Biochemist: The target is the cobalt-zinc-cadmium resistance protein CzcD from Luteococcus, possibly just one domain of it.

Target sequence: MTTELPLANQSGGCGCGHEHEIEVPTLVAGQIPHAVRHGAIIGALGQLPSGGRMDLVAPHVPTPLLDQIEQLFPGVYSTQVIDPTPQAYRIRFTKA

Starting nanobody, numbered sequentially along the chain: QVQLVESGGGLVQPGGSLRLSCAASGFSISDYFIGWYRQAPGKQRELVARFSSGGSTYYADSVKGRFTISGDNAKNTVYLQMNSLKPEDTAVYYCNAESILLRPGGRQDVYWGQGTQVTVSS

Modelled complex:
């Protein structure tokens, strides 16, 4: 039984002094209870620093959510599709 | 005007090869995922292969190792090389373009070609 979402970990403690690929924090929409899903995702986006990124995995592009985000935060988040498959779209947000 | 034009379909014997082409106009293929879907009579349309200029590729398990998708940015054209064709590959093949960047409000630009028939029969 898993109660926590994995988060990107790294690399601020790395002794090599060079950038490592940092796993982008990822939420899976279907794992968030429907009643709180939009609020949880919007809240997570709000915690990103400028230039920060977060991924959302959904079965399709979640247009109603993305429209709501743009209405609430005009011009703050850009989005792109990452490696879509027939069963899943990964949507990457970048905070201005 | 945005347009995707497929070509290269036809009749071929089992074990044969065909190369499909998808010529795009009105946008650069480098900004899109370009895919090939197929639909046999009475079946749902399925994604066969998808390509992006950033090097991302996808192949359905049923075609992996037999089909190869590639792109030519200078010609704004994507190809599907189909080898070792089987009767089960018979379908209308459609070219599809889906934008990598989403417009504000989460809108994705999606375009479809008209389709080209591939028939694998002895």
């Amino acid at each position: 039984m898993t109660t926590e979402l994995p988060l990107a970990n790294q690399s601020g403690g790395c002794g090599c002094g060079h950038e490592h690929e940092i796993e982008v924090p990822t939420l899976v929409a279907g794992q968030i209870p429907h009643a709180v899903r939009h609020g949880a995702i919007i809240g997570a986006l709000g915690q990103l620093p400028s230039g920060g990124r977060m991924d959302l995995v959904a079965p399709h592009v979640p247009t109603p959510l993305l429209d709501q985000i743009e209405q609430l935060f005009p011009g703050v988040y850009s989005t792109q599709v990452i490696d879509p498959t027939p069963q899943a779209y990964r949507i990457r947000f970048t905070k201005a | 005007q945005v347009q995707l034009v497929e070509s290269g379909g036809g009749l071929v014997q089992p074990g044969g090869s065909l190369r499909l082409s998808c010529a795009a106009s009105g946008f650069s293929i480098s900004d899109y995922f370009i895919g090939w879907y197929r639909q046999a009579p009475g079946k749902q349309r399925e994604l066969v292969a998808r390509f992006s200029s950033g090097g991302s590729t996808y192949y359905a398990d049923s075609v992996k190792g037999r089909f190869t998708i590639s792109g030519d940015n200078a010609k704004n054209t994507v190809y599907l090389q189909m080898n070792s064709l089987k009767p089960e590959d018979t379908a209308v093949y459609y070219c599809n373009a889906e934008s990598i960047l989403l417009r504000p409000g989460g809108r994705q630009d999606v375009y479809w070609g008209q389709g080209t028939q591939v028939t694998v029969s002895s």

Structural biologist: Every structure and every effect on binding here comes from computation, and none is measured.

Biochemist: In the first trial, is predicted binding preserved, improved or reduced with tyrosine in place of the binder's Ser56 and alanine in place of Ser99?

Structural biologist: Greatly improved. Ser56, in CDR2, hydrogen-bonds to the target's Asp83. Tyrosine instead lies against that loop's Asp83 and Pro84 and hydrogen-bonds to the Pro84 backbone. Position 99, in CDR3, only grazes the target's Val81 either way, while the binder's Gly106 gains a backbone hydrogen bond to Thr63. The ring's broader contact is a plausible cause, though the swaps come together. This becomes the working design.

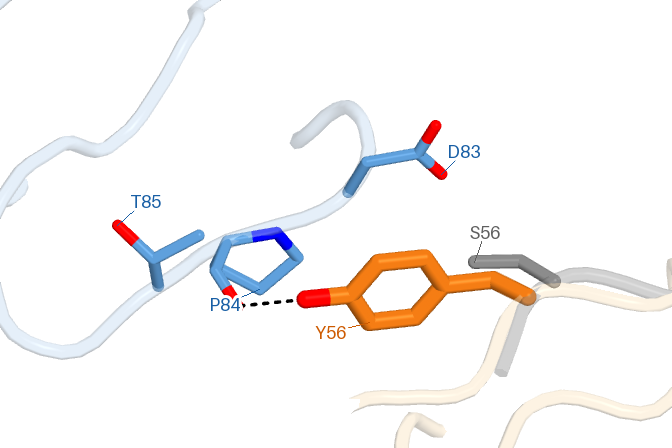
Tyrosine in place of Ser56 near the target's Asp83, Pro84 and Thr85, with the old side chain gray, the new one orange and target residues blue. Each close-up shows one of several predicted models, with close polar atoms joined by dashes; the text counts only contacts that most of the models share.

Biochemist: Does lysine in place of Glu98, with tyrosine in place of Gly105, reduce the binder's predicted affinity?

Structural biologist: Yes, sharply. In the working design, Glu98 hydrogen-bonds to the target's Tyr89, and Gly105 makes a backbone hydrogen bond with its helical Asp67. The variant has no reliable placement on the target. Lysine cannot accept a hydrogen bond as glutamate does, and tyrosine may crowd the helix, so either CDR3 swap could be responsible.

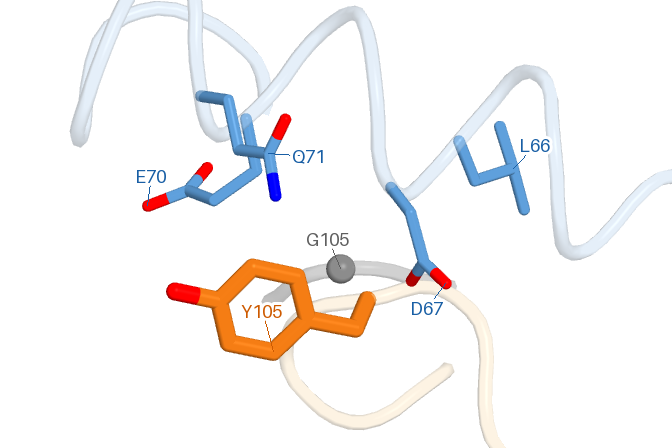
Tyrosine in place of Gly105, with the target's Leu66, Asp67, Glu70 and Gln71.

Biochemist: Is aspartate in place of the binder's Gly54 tolerated without loss of predicted affinity?

Structural biologist: Yes, and it even improves. Gly54, in CDR2, has no consistent contact. Aspartate brings a negative charge near the target's Asp83, which would normally be unfavorable, while the binder's Tyr58 gains contact with Thr85. Perhaps CDR2 settles differently, but the contacts don't really explain the gain. Asp54 joins the working design.

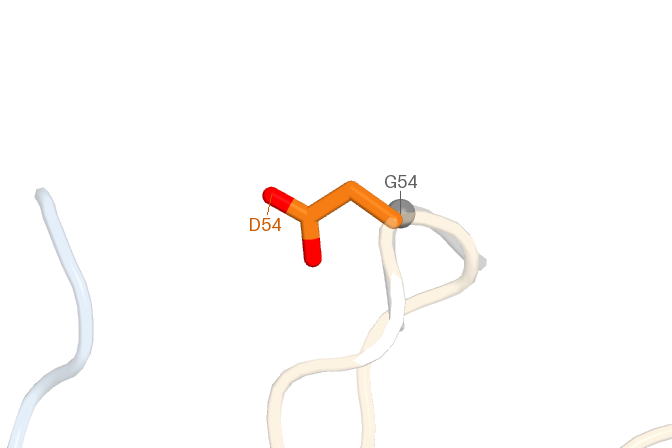
Aspartate in place of Gly54, with no target residue near enough to be drawn.

Biochemist: What happens to predicted binding with tryptophan in place of the binder's Phe33?

Structural biologist: It falls steeply. Phe33, in CDR1, rests against the target's Val81 and Pro84. Tryptophan touches everything from Val81 to Pro84 and hydrogen-bonds to the Val81 backbone, but the binder's Tyr56 loses its hold on Asp83 and Pro84. The larger ring seems to make its contacts at a neighbor's expense, so Phe33 stays.

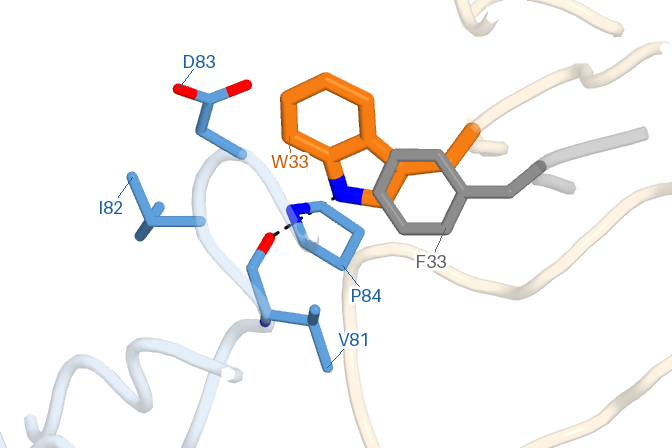
Tryptophan in place of Phe33, with the target's Val81, Ile82, Asp83 and Pro84.

Biochemist: Do arginine in place of Pro104 and threonine in place of Gly106 lower the binder's modelled affinity?

Structural biologist: Yes, they lower it. Pro104 leans on the target's Glu70, and the Gly106 backbone bonds to Thr63, both on a helix. Neither replacement keeps a steady contact, even though arginine could in principle pair with glutamate. Contacts shift elsewhere too: the binder's Arg50 gains a hydrogen bond to Tyr89, and Tyr56 trades its bond to Pro84 for one to Thr85. The original pair may give CDR3 a shape that suits the helix.

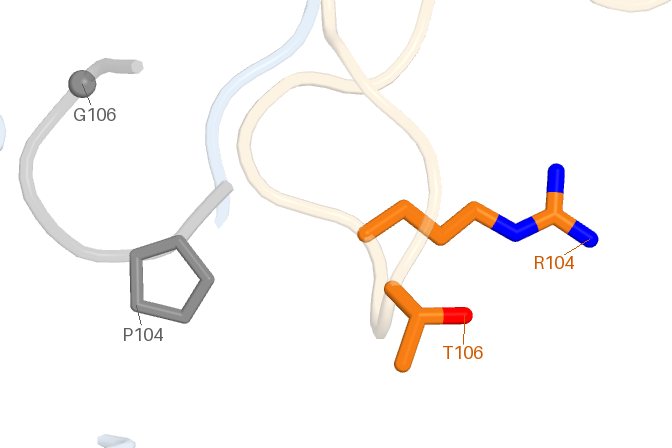
Arginine in place of Pro104 and threonine in place of Gly106, with the old binder laid onto the new pose and no target residue near enough to be drawn.

Biochemist: Can the binder take leucine in place of Tyr56 and methionine in place of Gly105 without losing predicted affinity?

Structural biologist: No, it loses a great deal, and no dependable pose emerges. Leucine has neither the flat ring nor the hydroxyl that tyrosine offers the target's Asp83 and Pro84. Methionine adds bulk where glycine's backbone meets Asp67. I can't divide the blame between them.

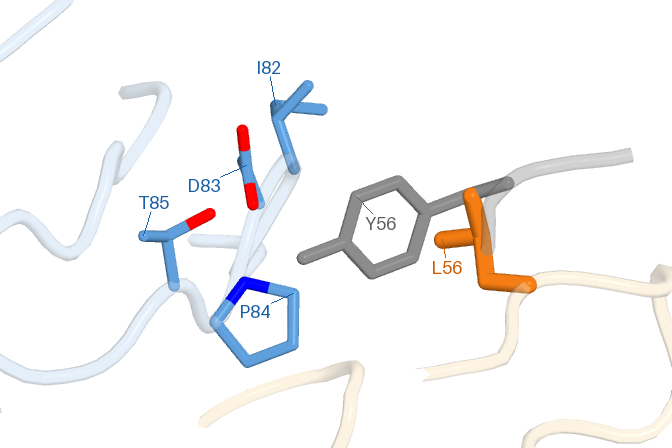
Leucine in place of Tyr56, with the target's Ile82, Asp83, Pro84 and Thr85.

Biochemist: Is modelled binding preserved, improved or reduced with glutamate in place of the binder's Tyr58?

Structural biologist: Greatly reduced. Tyr58, in CDR2, covers the target's Thr85 and Pro86, and with glutamate the complex cannot be placed with confidence. Aromatic rings stack well against proline, so a charged, flexible side chain is probably a poor substitute on this surface.

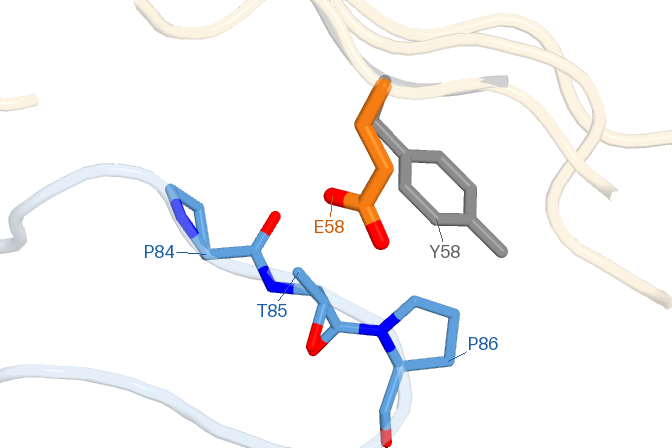
Glutamate in place of Tyr58, laid onto the earlier design's pose, with the target's Pro84, Thr85 and Pro86.

Biochemist: Does proline in place of the binder's Leu102 weaken predicted binding?

Structural biologist: Yes, severely. This CDR3 leucine hydrogen-bonds backbone to backbone with the target's Thr79, and its side chain nestles against the strand residues Thr79, Val81 and Ile91. The variant finds no convincing pose. Proline lacks a backbone NH, fits poorly into paired strands and has less reach, so it likely undermines both roles.

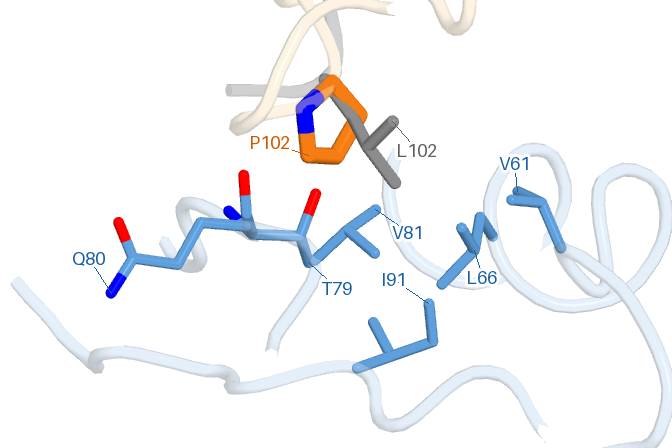
Proline in place of Leu102, laid onto the earlier design's pose, with target residues including Thr79, Val81 and Ile91.

Biochemist: Is isoleucine in place of the binder's Arg50 tolerated, as far as predicted affinity goes?

Structural biologist: No, the loss is large. Arg50, in CDR2, touches the target's Pro84 and hydrogen-bonds to its backbone. Isoleucine still touches but cannot make that bond. The binder's Tyr56 also shifts its hydrogen bond from Pro84 to Thr85, and Leu101 lets go of Gln80. Nonpolar contact alone appears insufficient here.

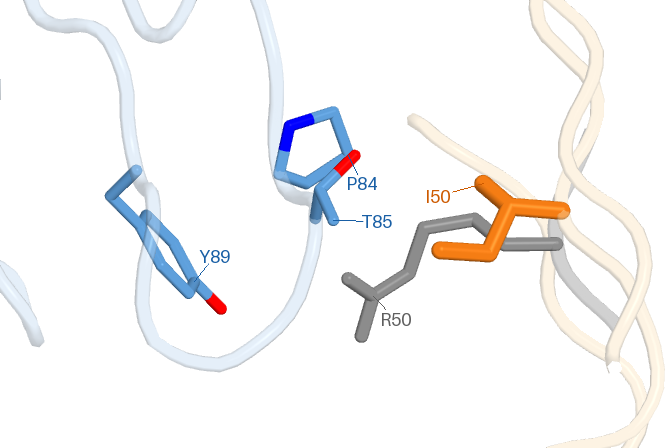
Isoleucine in place of Arg50, with the target's Pro84, Thr85 and Tyr89.

Biochemist: How does predicted binding respond to arginine in place of the binder's Leu101 and asparagine in place of Gly105?

Structural biologist: It improves, although both positions loosen their contacts. Leu101 rests on the target's Gln80, whereas arginine only brushes Thr79 and Gln80. Asparagine gives up the backbone bond to Asp67 and just skims Thr63, Leu66 and Asp67. Meanwhile the binder's Leu102 gains contact with Val61. Better seating of that leucine might account for the gain, but neither swap can be credited alone. Both enter the working design.

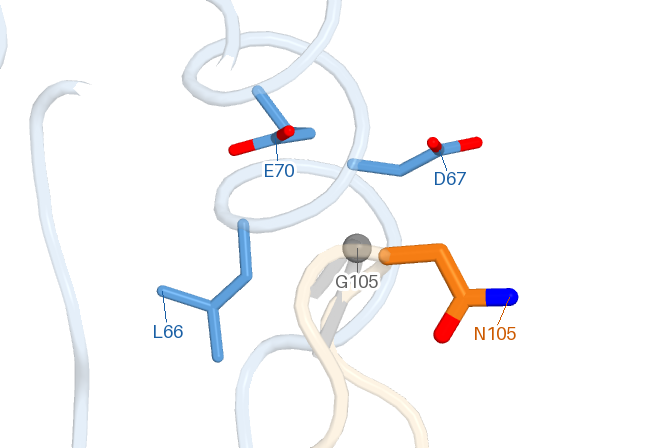
Asparagine in place of Gly105, with the target's Leu66, Asp67 and Glu70.

Biochemist: Does histidine in place of both Tyr58 and Pro104 reduce the binder's computed affinity?

Structural biologist: Yes, by a wide margin. Yet His58 still meets the target's Thr85 and Pro86, and His104 still meets Glu70, just as their predecessors do. The contacts don't account for this loss, and keeping the same partners is evidently no guarantee.

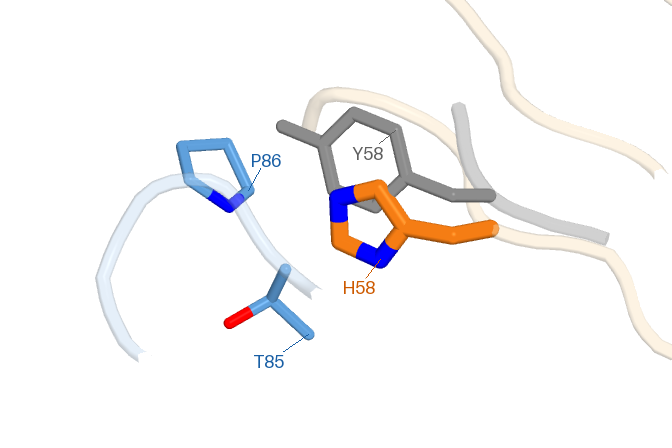
Histidine in place of Tyr58, with the target's Thr85 and Pro86.

Biochemist: Is arginine in place of the binder's Gln108 tolerated without a drop in predicted affinity?

Structural biologist: No, it drops heavily. Gln108, in CDR3, lightly touches the target's Val61, Val81 and Tyr89. Arginine presses more closely against Val81, but the binder's Leu102 loses Val61, and Tyr56 moves its hydrogen bonding from Pro84 to Thr85. A long, charged side chain beside this largely nonpolar patch may disturb the fit of both loops.

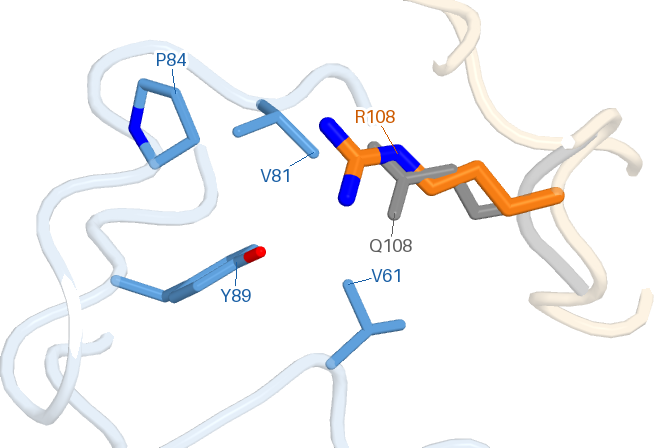
Arginine in place of Gln108, with the target's Val61, Val81, Pro84 and Tyr89.

Biochemist: With arginine in place of the binder's Tyr56, is predicted binding preserved, improved or reduced?

Structural biologist: Much reduced. In the working design, tyrosine lies against the target's Asp83 and Pro84 and hydrogen-bonds to the backbone of both. Arginine keeps contact with Asp83 and forms a salt bridge to it, but loses Pro84 and the backbone bonds. I infer that fitting the loop matters more here than matching its charge.

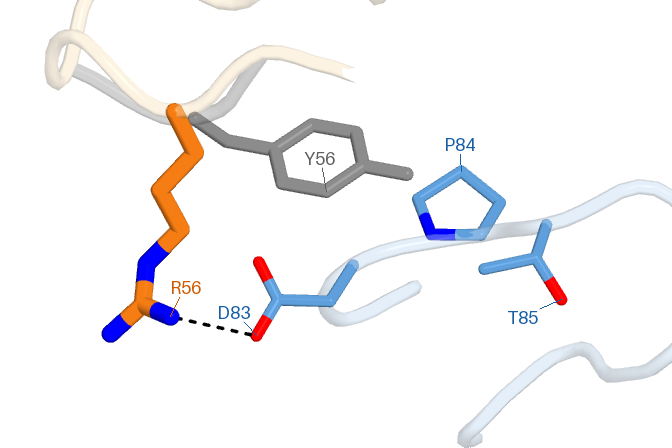
Arginine in place of Tyr56, with the target's Asp83, Pro84 and Thr85.

Biochemist: Do alanine in place of Arg50 and isoleucine in place of Pro104 cost the binder predicted affinity?

Structural biologist: Yes, a great deal, and the binder's placement becomes uncertain. Alanine cannot supply arginine's hydrogen bond to the target's Pro84, and isoleucine removes the rigid proline beside Glu70. The result fits the earlier loss at position 50, though both swaps may contribute.

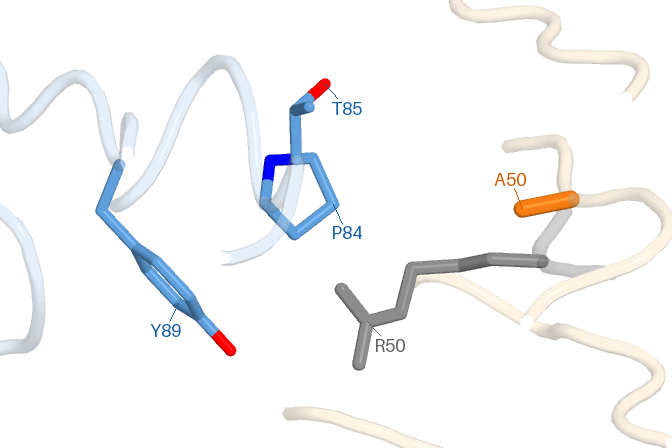
Alanine in place of Arg50, with the target's Pro84, Thr85 and Tyr89.

Biochemist: Does the binder's predicted affinity survive tyrosine in place of Glu98 and valine in place of Ile100?

Structural biologist: No, it falls sharply, with no trustworthy pose. In the working design, Glu98 bonds to the target's Tyr89, and Ile100 pairs its backbone with Val81. Valine could in principle keep that pairing, which makes me suspect the bulky, uncharged tyrosine, but neither swap is tested alone.

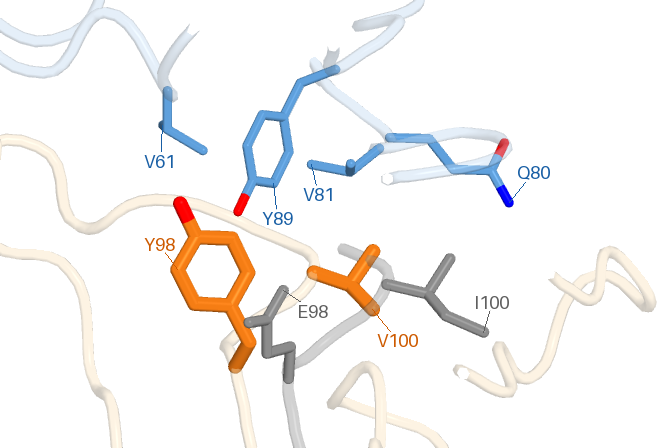
Tyrosine in place of Glu98 and valine in place of Ile100, with the target's Val61, Gln80, Val81 and Tyr89.

Biochemist: Where does modelled binding go with histidine in place of the binder's Ile100 and proline in place of Arg103?

Structural biologist: It goes down. His100 keeps the backbone hydrogen bond with the target's Val81, while Pro103 loses arginine's faint contact with Thr79. So small a change in contacts explains little. Proline may constrain CDR3 awkwardly, or histidine may suit an extended strand less well than isoleucine.

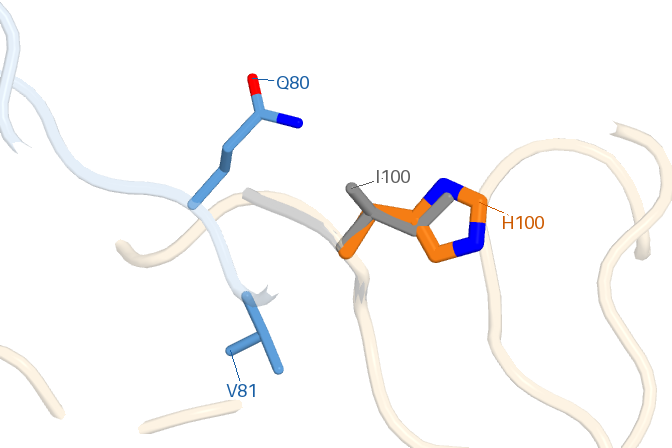
Histidine in place of Ile100, with the target's Gln80 and Val81.

Biochemist: Do serine in place of Arg50 and leucine in place of Ile100 reduce the binder's predicted affinity?

Structural biologist: Yes, drastically, and the pose is again unresolved. Serine is probably too short to make arginine's bond to the target's Pro84. Leucine could still pair its backbone with Val81, though its own effect is unknown here. Every replacement tried for Arg50 comes with a large predicted loss.

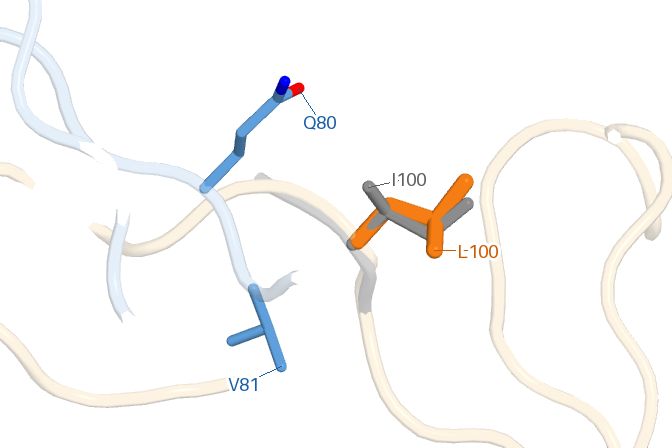
Leucine in place of Ile100, laid onto the earlier design's pose, with the target's Gln80 and Val81.

Biochemist: Which design comes out best overall?

Structural biologist: The working design carrying Asp54, Tyr56, Ala99, Arg101 and Asn105. Its modelled interface is confident, and its predicted binding is far better than the starting nanobody's.

Final sequence: QVQLVESGGGLVQPGGSLRLSCAASGFSISDYFIGWYRQAPGKQRELVARFSSDGYTYYADSVKGRFTISGDNAKNTVYLQMNSLKPEDTAVYYCNAEAIRLRPNGRQDVYWGQGTQVTVSS

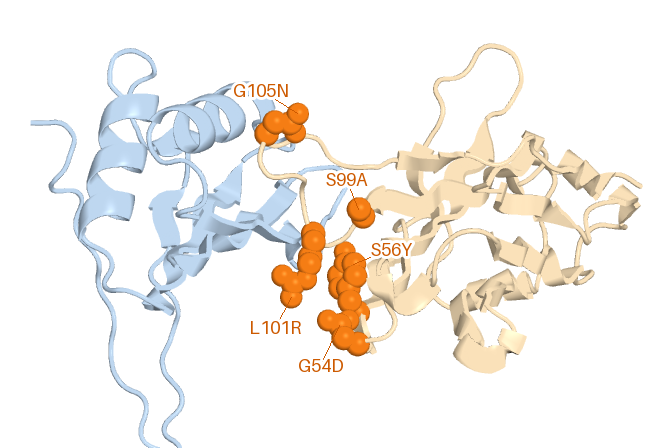
The whole final complex, with the target pale blue, the binder pale orange and the side chains that differ from the start as orange spheres.

Biochemist: So what does this target want from a binder?

Structural biologist: The predictions favor a grip on two neighboring features. Around the target's loop from Asp83 to Pro86, they favor phenylalanine at binder position 33, tyrosines at 56 and 58, and arginine at 50 to bond to the Pro84 backbone. Framework Leu47 also touches Pro86, but is never varied. Along the target's strand, they favor backbone pairing of the binder's Ile100 with Val81 and Leu102 with Thr79, with that leucine's nonpolar side chain against Val61, Val81 and Ile91.

The binder's Glu98 bonds to Tyr89, while Pro104 and Gly106 meet the target's helix. These look worth keeping, though they change only in paired swaps. The gains also bring polar side chains to the lightly engaged positions 54, 101 and 105, for less certain reasons.

The predictions disfavor proline at 102, tryptophan at 33, arginine at 108, shorter uncharged residues at 50, and trading either tyrosine for a charged side chain. An added hydrogen bond or salt bridge seems a poor bargain when it costs the existing fit around the target's Pro84.